User: The target is a RidA family protein from Streptomyces.

Target sequence: MSDAVRRVQSGSPWEEVFGFARAVAAGDRVVVGGTTSFKGTVLYGEGDPYEQTRVAIDSALAAIAEFGLGPESVIVTRLILTHARDVDAAGRAHQEVFGSVRPVMTLSVVSGFVDPRILVEVELEAYRGESA

Starting minibinder: GKLIDLTIRVEIEGGDIEKLLDEIERQLREGAKKNGIEEKRVEKIVKTIKKEVKEILEESDEEEDKDIHFLFPFWNNGKLVLLRVTVKIEYLN

The predicted pose of the binder on its target:
């Protein structure tokens, strides 16, 4: 039972359309796939990269909370933006949540997402471990 | 894939959310019919939009104009369709 891979859906219609989960836990590791500021079918923070980042991070954290993990368990974050000018806003949102946790972080700027209103997509990985 | 882009413009007076939801449904069905979206899918989309709009309006503590932005991706005959719906709500005095 403890070795079973567990999966969490978030209510995003994309999960059914493309056949994927929001988060997967395998052993001590939890991986959260690309998460935007959509909650289900509704986009939050239109035109607002800071709000989009905060909503996306909060949704990704809600997914790992299904496995009993909080922000302190996050070891990797990836911020994927569509405009370099949004780095300050996305970075501020990340610092507010993870400044005391200090996960490994990668930030990239891409040409766009399937919905151009998406300014930010967040991935994260968490690990269940004891505090040193 | 195919993009279908709908804008629904509605007005709310006296806090009559149910009348607003009926008008959203009417415009949404009209737009969906013009774009050939099958009826079973339209029913699901209408139900979702009405539920989300109602929840947003009931949870709002200010009666101010709102834009609510939706996206519904789905397969249609092997093609990915992206239905984008913007609901623009204006409060009347």
């Amino acid at each position: 039972m403890s070795d079973a891979v567990r999966r969490v859906q978030s209510g995003s219609p994309w999960e059914e359309v493309f056949g994927f989960a929001r988060a997967v836990a395998a052993g001590d590791r939890v991986v959260v796939g690309g998460t935007t500021s959509f909650k289900g079918t509704v986009l939050y923070g239109e035109g607002d990269p800071y709000e989009q980042t905060r909503v996306a991070i909060d949704s990704a954290l809600a997914a790992i909370a299904e496995f009993g993990l909080g922000p302190e368990s996050v070891i990797v974050t990836r911020l994927i933006l569509t405009h370099a000018r949004d780095v300050d806003a996305a970075g501020r949102a990340h610092q507010e949540v993870f400044g005391s946790v200090r996960p490994v972080m990668t930030l990239s700027v891409v040409s766009g997402f399937v919905d151009p209103r998406i300014l930010v997509e967040v991935e994260l990985e968490a690990y269940r471990g004891e505090s040193a | 894939g195919k993009l279908i882009d709908l804008t629904i413009r509605v007005e709310i007076e006296g806090g009559d959310i149910e009348k607003l939801l009926d008008e959203i449904e009417r415009q949404l069905r009209e737009g969906a019919k013009k774009n050939g979206i099958e009826e079973k899918r339209v029913e699901k989309i209408v139900k979702t939009i009405k539920k989300e709009v109602k929840e947003i309006l009931e949870e709002s503590d200010e009666e101010e104009d709102k834009d609510i932005h939706f996206l519904f991706p789905f397969w249609n005959n092997g093609k990915l369709v992206l239905l984008r719906v913007t609901v623009k709500i204006e409060y009347l005095n």

All structures and binding outcomes here are predictions from modeled complexes, not measurements.

Do the binder mutations Leu71Met, Pro73Ala, Leu80Thr and Thr86Ala compromise recognition of the target?

Model: Yes, predicted recognition is severely compromised, with no reliable binding pose. The binder's Leu71, Pro73 and Leu80 originally all rest against the target's Trp14. Disturbing this hydrophobic cluster probably hurts, though no single mutation can be blamed.

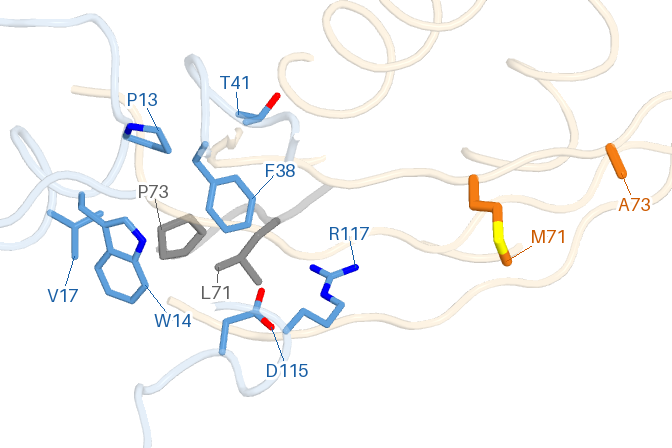
Leu71Met and Pro73Ala overlaid on the earlier pose near target Trp14, Val17 and Phe38, with old side chains gray, new ones orange and target residues blue. Dashes in these pictures mark polar contacts in a single prediction; some don't hold up in repeat predictions, and the text doesn't count them.

User: Does a candidate with Gly15Asn, Glu63Pro, His69Tyr and Phe70Val lose affinity?

Model: No, predicted affinity is roughly preserved, and the starting design stays. Tyr69 keeps histidine's backbone hydrogen bond to the target's Leu43. Val70 gives up the target's Val42 but still touches Thr41, to which the binder's Glu52 gains hydrogen bonds, perhaps compensating.

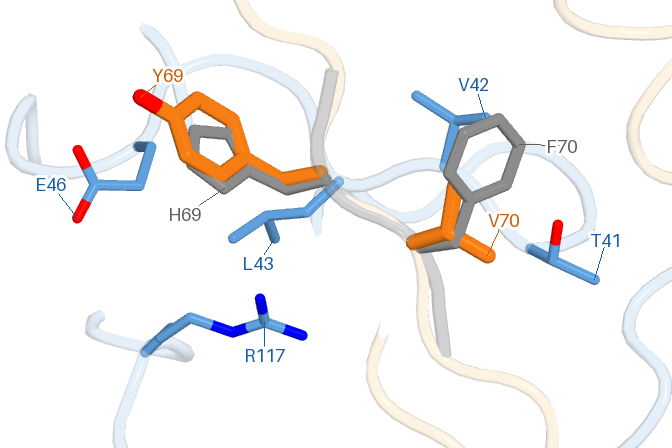
His69Tyr and Phe70Val beside target Thr41, Val42, Leu43 and Glu46.

User: Quick check on Ile12Arg, Glu52Asp and Phe70Ala: gain, loss, or wash?

Model: A large predicted loss. Asp52 gains a hydrogen bond to the target's Thr41, but Ala70 only grazes Thr41 and Val42, where phenylalanine sat snugly. Alanine may be too small, though Arg12, away from the interface, could also disturb the fold.

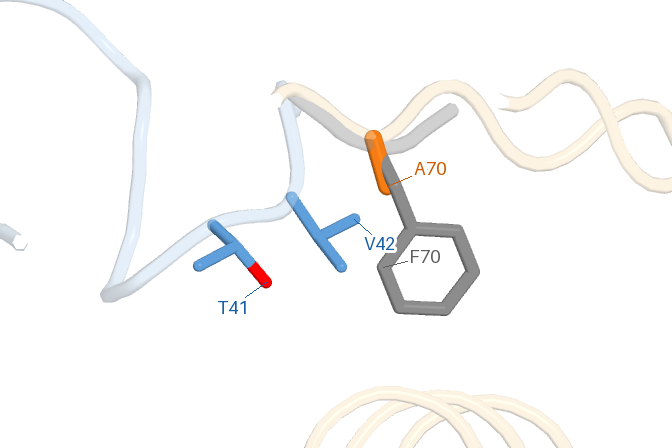
Phe70Ala beside target Thr41 and Val42.

User: Do Glu52Ser, Ile68Tyr and Phe70Ser do anything to binding?

Model: Yes, they are predicted to weaken it greatly, leaving no dependable pose. All three original residues lie against or near the target's Val42. Two small polar serines plausibly cover that nonpolar side chain poorly.

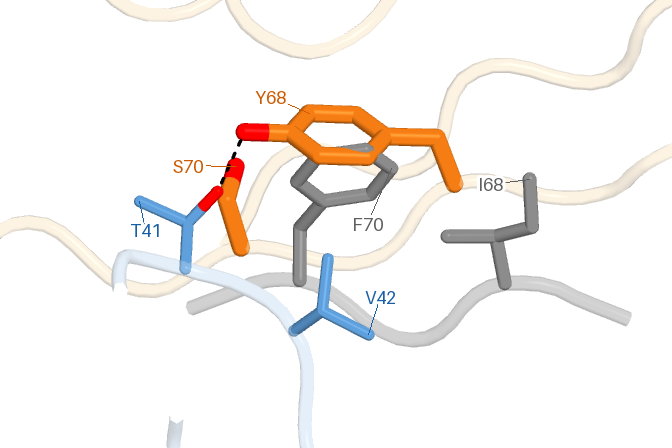
Phe70Ser and Ile68Tyr near target Thr41 and Val42.

User: Do Leu71Val and Phe72Gly compromise recognition?

Model: Yes, severely in the prediction, which finds no convincing complex. The binder's Leu71 normally reaches the target's Trp14, Phe38 and Asp115, while Phe72 covers Thr41. Valine shortens that reach, and glycine removes a side chain and may loosen the binder's second strand.

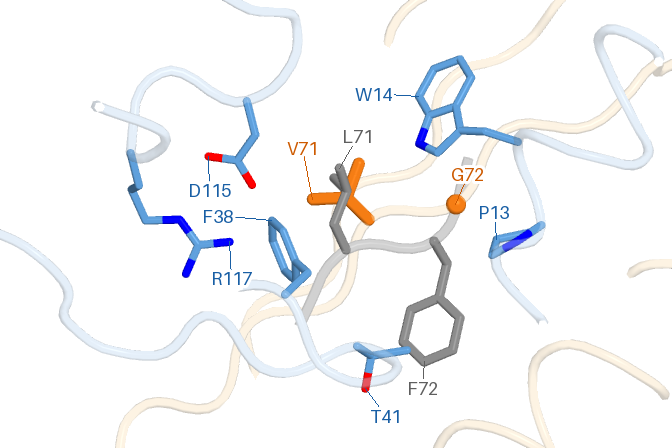
Leu71Val and Phe72Gly near target Trp14, Phe38 and Thr41.

User: Does the Ile68Thr, Phe72Met candidate lose affinity?

Model: Yes, much of its predicted affinity is lost, and its placement is uncertain. The binder's Ile68 only brushes the target's Val42, and Phe72 touches Thr41. Such modest contacts hardly explain the drop, so these residues may also support the fold.

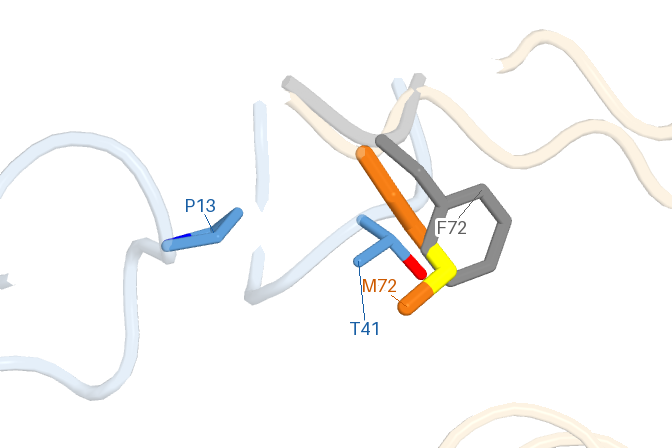
Phe72Met near target Pro13 and Thr41.

User: Glu52Lys with Leu82Ile: gain, loss, or wash?

Model: A predicted loss. Lys52, on the binder's second helix, still touches the target's Val42, and Ile82, on its third strand, still meets Trp14. These unchanged contacts don't reveal whether charge reversal or altered branching is responsible.

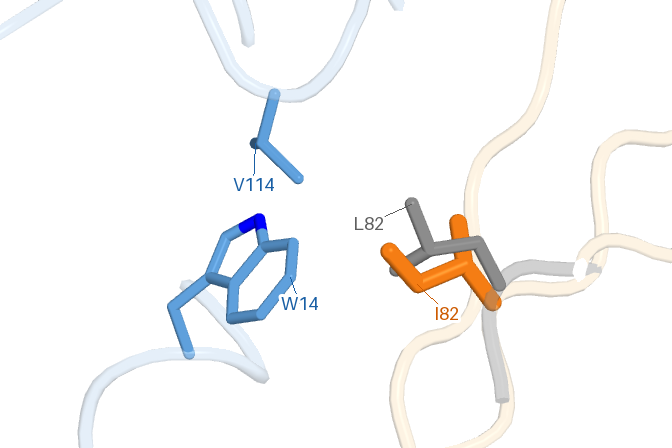
Leu82Ile near target Trp14 and Val114.

User: Do Asp67Thr and His69Tyr do anything to binding?

Model: Yes, they strengthen predicted binding, and both carry forward in the best design so far. Tyr69 keeps the backbone bond to the target's Leu43 and the contact with Glu46, and now also leans against Leu43. The larger ring may help, but tyrosine also appeared in an earlier neutral candidate, so Thr67 could matter despite lacking a steady contact.

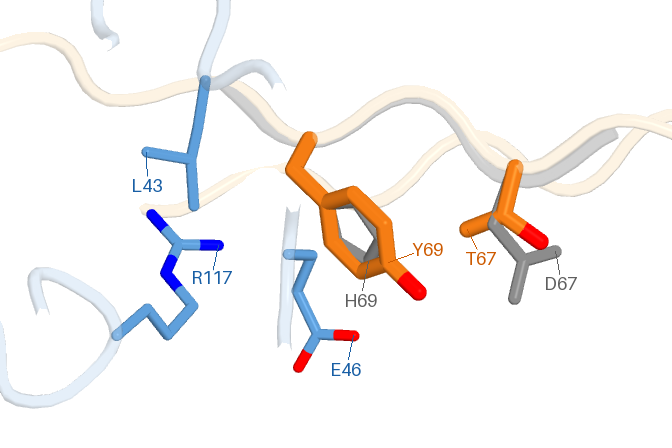
His69Tyr and Asp67Thr near target Leu43, Glu46 and Arg117.

User: Do Ile56Val and Phe70His compromise recognition?

Model: Yes, predicted recognition falls sharply, with no trustworthy pose. The binder's Ile56 only skims the target's Tyr44, whereas Phe70 sits against Thr41 and Val42. Histidine's polar ring may suit that spot poorly, though it isn't tested alone.

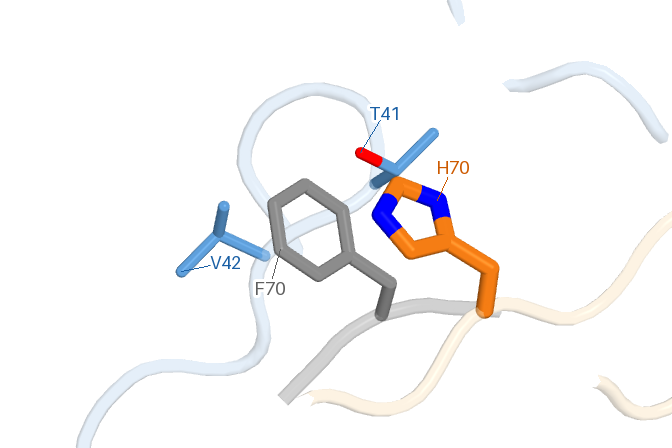
Phe70His beside target Thr41 and Val42.

User: Does the Leu71Lys, Arg84Thr candidate lose affinity?

Model: Yes, the predicted loss is large, and no clear pose emerges. Thr84 removes a positive charge near the target's Arg117, but also an arginine that lay against it. Lys71 would bring a charge between the target's Trp14 and Phe38, probably costly even with Asp115 nearby.

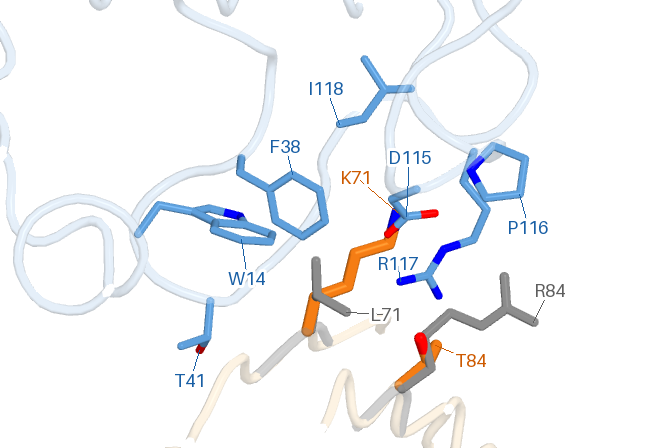
Leu71Lys and Arg84Thr overlaid on the earlier pose near target Trp14, Phe38, Asp115 and Arg117.

User: Ile56Gln, Phe72Met and Phe74Leu: gain, loss, or wash?

Model: A loss in the prediction. Gln56 gains a hydrogen bond to the target's Tyr44, Met72 still touches Thr41, and Leu74 remains marginal at Val17. However, the binder's Leu80 slips off the target's Trp14, which may outweigh the new bond.

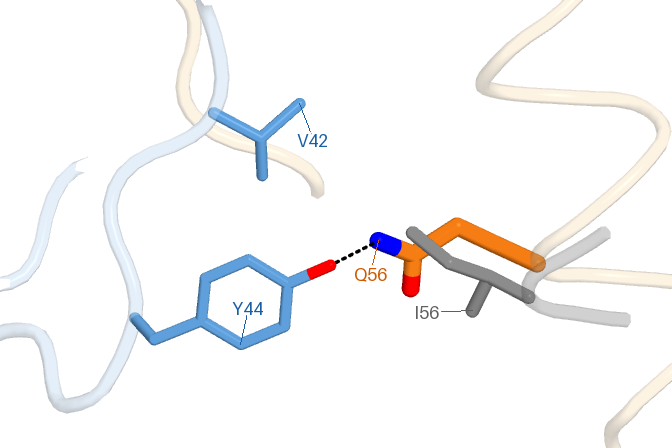
Ile56Gln near target Val42 and Tyr44.

User: Do Glu52Asp, Asp61Glu and Phe70Val do anything to binding?

Model: Yes, predicted binding strengthens, and all three join the best design so far. Asp52 hydrogen-bonds to the side chain and backbone of the target's Thr41 and touches Gly40. Val70 releases the target's Val42, while the binder's Ile56 settles against Val42 and Tyr44, and its Glu59 hydrogen-bonds to Tyr44. Glu61 makes no steady contact. Asp52 and Val70 each appeared earlier without a gain, so they may work together to seat the helix closer.

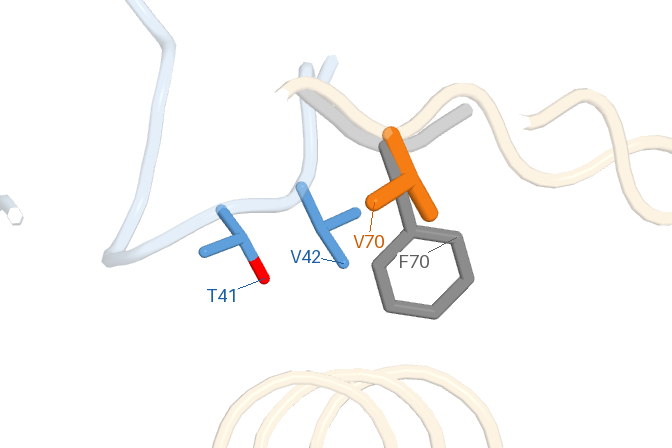
Phe70Val beside target Thr41 and Val42.

User: Do Tyr69Asp, Phe74Leu and Leu80Met compromise recognition?

Model: Yes, predicted recognition is badly compromised. Asp69 gains a salt bridge with the target's Arg117, but loses tyrosine's packing on Leu43 and Glu46 and brings a like charge near Glu46. Met80 shifts from the target's Trp14 to Val17 and Phe18, and the binder's Trp75 loses Phe18. Repulsion and poorer packing may both contribute.

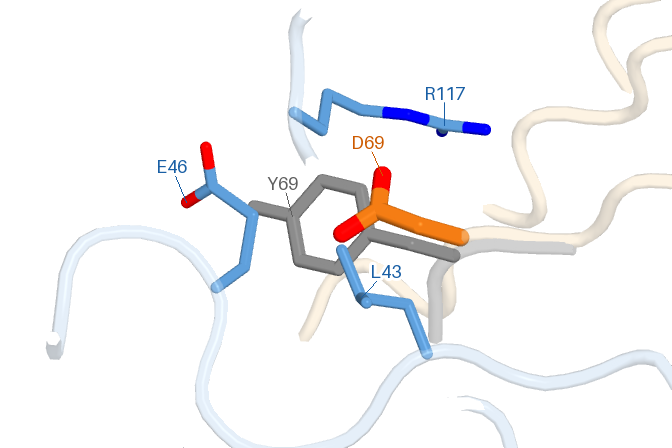
Tyr69Asp among target Leu43, Glu46 and Arg117.

User: Does the Asp52Glu, Glu55Leu candidate lose affinity?

Model: Yes, predicted affinity drops steeply, with no reliable pose. A longer side chain may upset Asp52's hydrogen bonds to the target's Thr41. Yet Glu52 made such bonds in an earlier candidate, so Leu55, at the fringe near the target's Tyr44, may share responsibility.

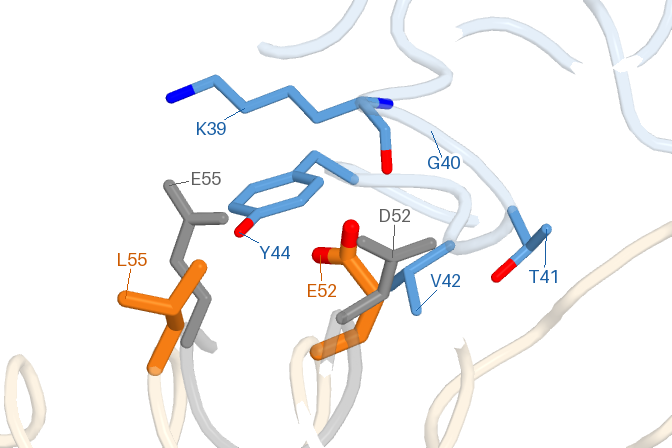
Asp52Glu and Glu55Leu overlaid on the earlier pose near target Gly40, Thr41 and Tyr44.

User: Gly1Ser, Glu55Val, Ile56Val and Lys79Glu: gain, loss, or wash?

Model: A predicted gain, so all four enter the best design so far. Val56 keeps isoleucine's contacts with the target's Val42 and Tyr44, Val55 only brushes Tyr44, and the other two make no steady contact. The contacts don't explain the gain, but Val56's presence points toward His70 as the earlier problem.

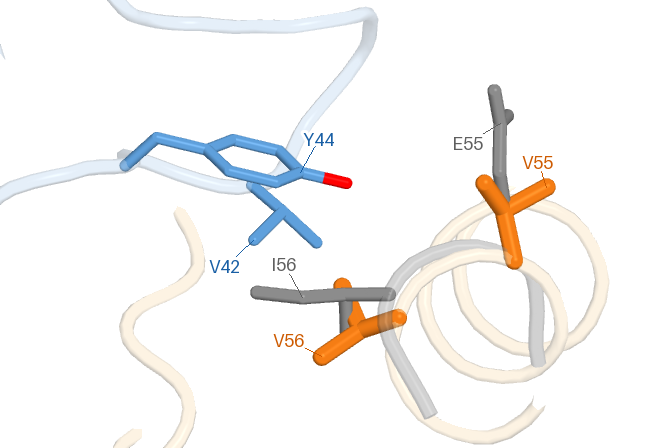
Ile56Val and Glu55Val near target Val42 and Tyr44.

User: Do Gln27Arg, Val55Glu, Val70Phe and Val87Ile do anything to binding?

Model: Yes, they greatly weaken predicted binding. Phe70 reclaims the target's Val42, while the binder's Val56 loses it, and Asp52 loses the target's Gly40 and its bond to Thr41's backbone. The other three mutated residues make no steady contact. The ring that suited the starting design may now crowd the helix away.

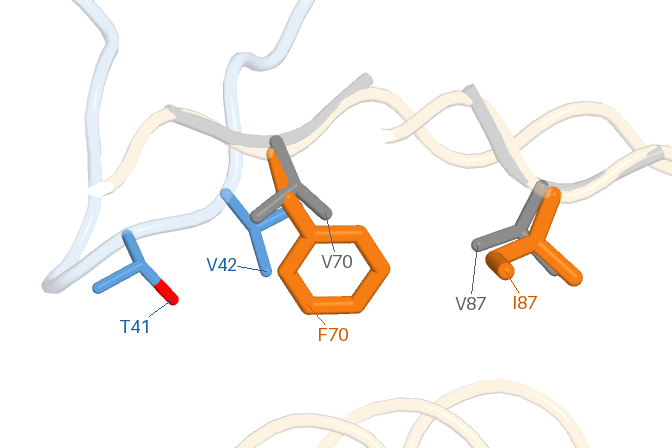
Val70Phe and Val87Ile, with target Thr41 and Val42.

User: Do Phe72Tyr and Leu80Val compromise recognition?

Model: No, predicted recognition is essentially unaffected, and neither is kept. Tyr72 loses the target's Pro13 and only grazes Thr41. Val80 still meets the target's Trp14 and Phe18, and the binder's Leu82 picks up Val114, perhaps offsetting that loss.

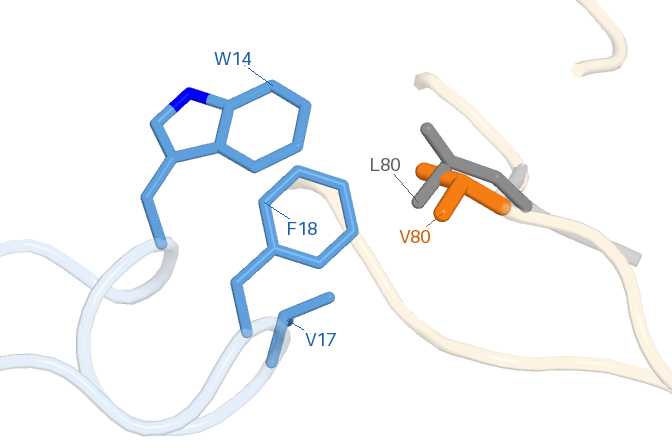
Leu80Val beside target Trp14, Val17 and Phe18.

User: Which design is best overall?

Model: The one carrying Gly1Ser, Glu52Asp, Glu55Val, Ile56Val, Asp61Glu, Asp67Thr, His69Tyr, Phe70Val and Lys79Glu. It is predicted to bind far better than the start, with a confidently modeled interface.

Its sequence: SKLIDLTIRVEIEGGDIEKLLDEIERQLREGAKKNGIEEKRVEKIVKTIKKDVKVVLEESEEEEDKTIYVLFPFWNNGELVLLRVTVKIEYLN

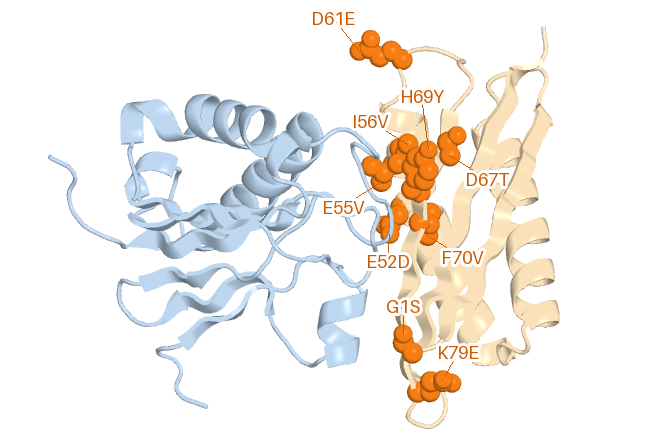
The whole final complex, with the target pale blue, the binder pale orange and side chains that differ from the start as orange spheres.

User: What does this target want from a binder?

Model: The predictions favor a strand whose backbone, at binder positions 69 to 71, hydrogen-bonds to the target's Leu43, Arg117 and Thr41. Tyrosine suits position 69, and compact, nonpolar valine suits 70. Alongside, the helix does best with Asp52 bonding to the target's Thr41, Val56 against Val42 and Tyr44, and Glu59 bonding to Tyr44. The binder's Lys44 adds a salt bridge to the target's Glu16.

The target's Trp14, Val17, Phe18 and Phe38 favor hydrophobic cover from the binder's Leu71, Pro73, Trp75, Leu82 and a leucine or valine at 80, with an aromatic ring at 72.

Although mutations always came in groups, the predictions argue against replacing Leu71, putting tiny or polar residues at 70, restoring Phe70 beside Asp52, placing an acid at 69, or trading hydrophobic packing for an isolated hydrogen bond or salt bridge.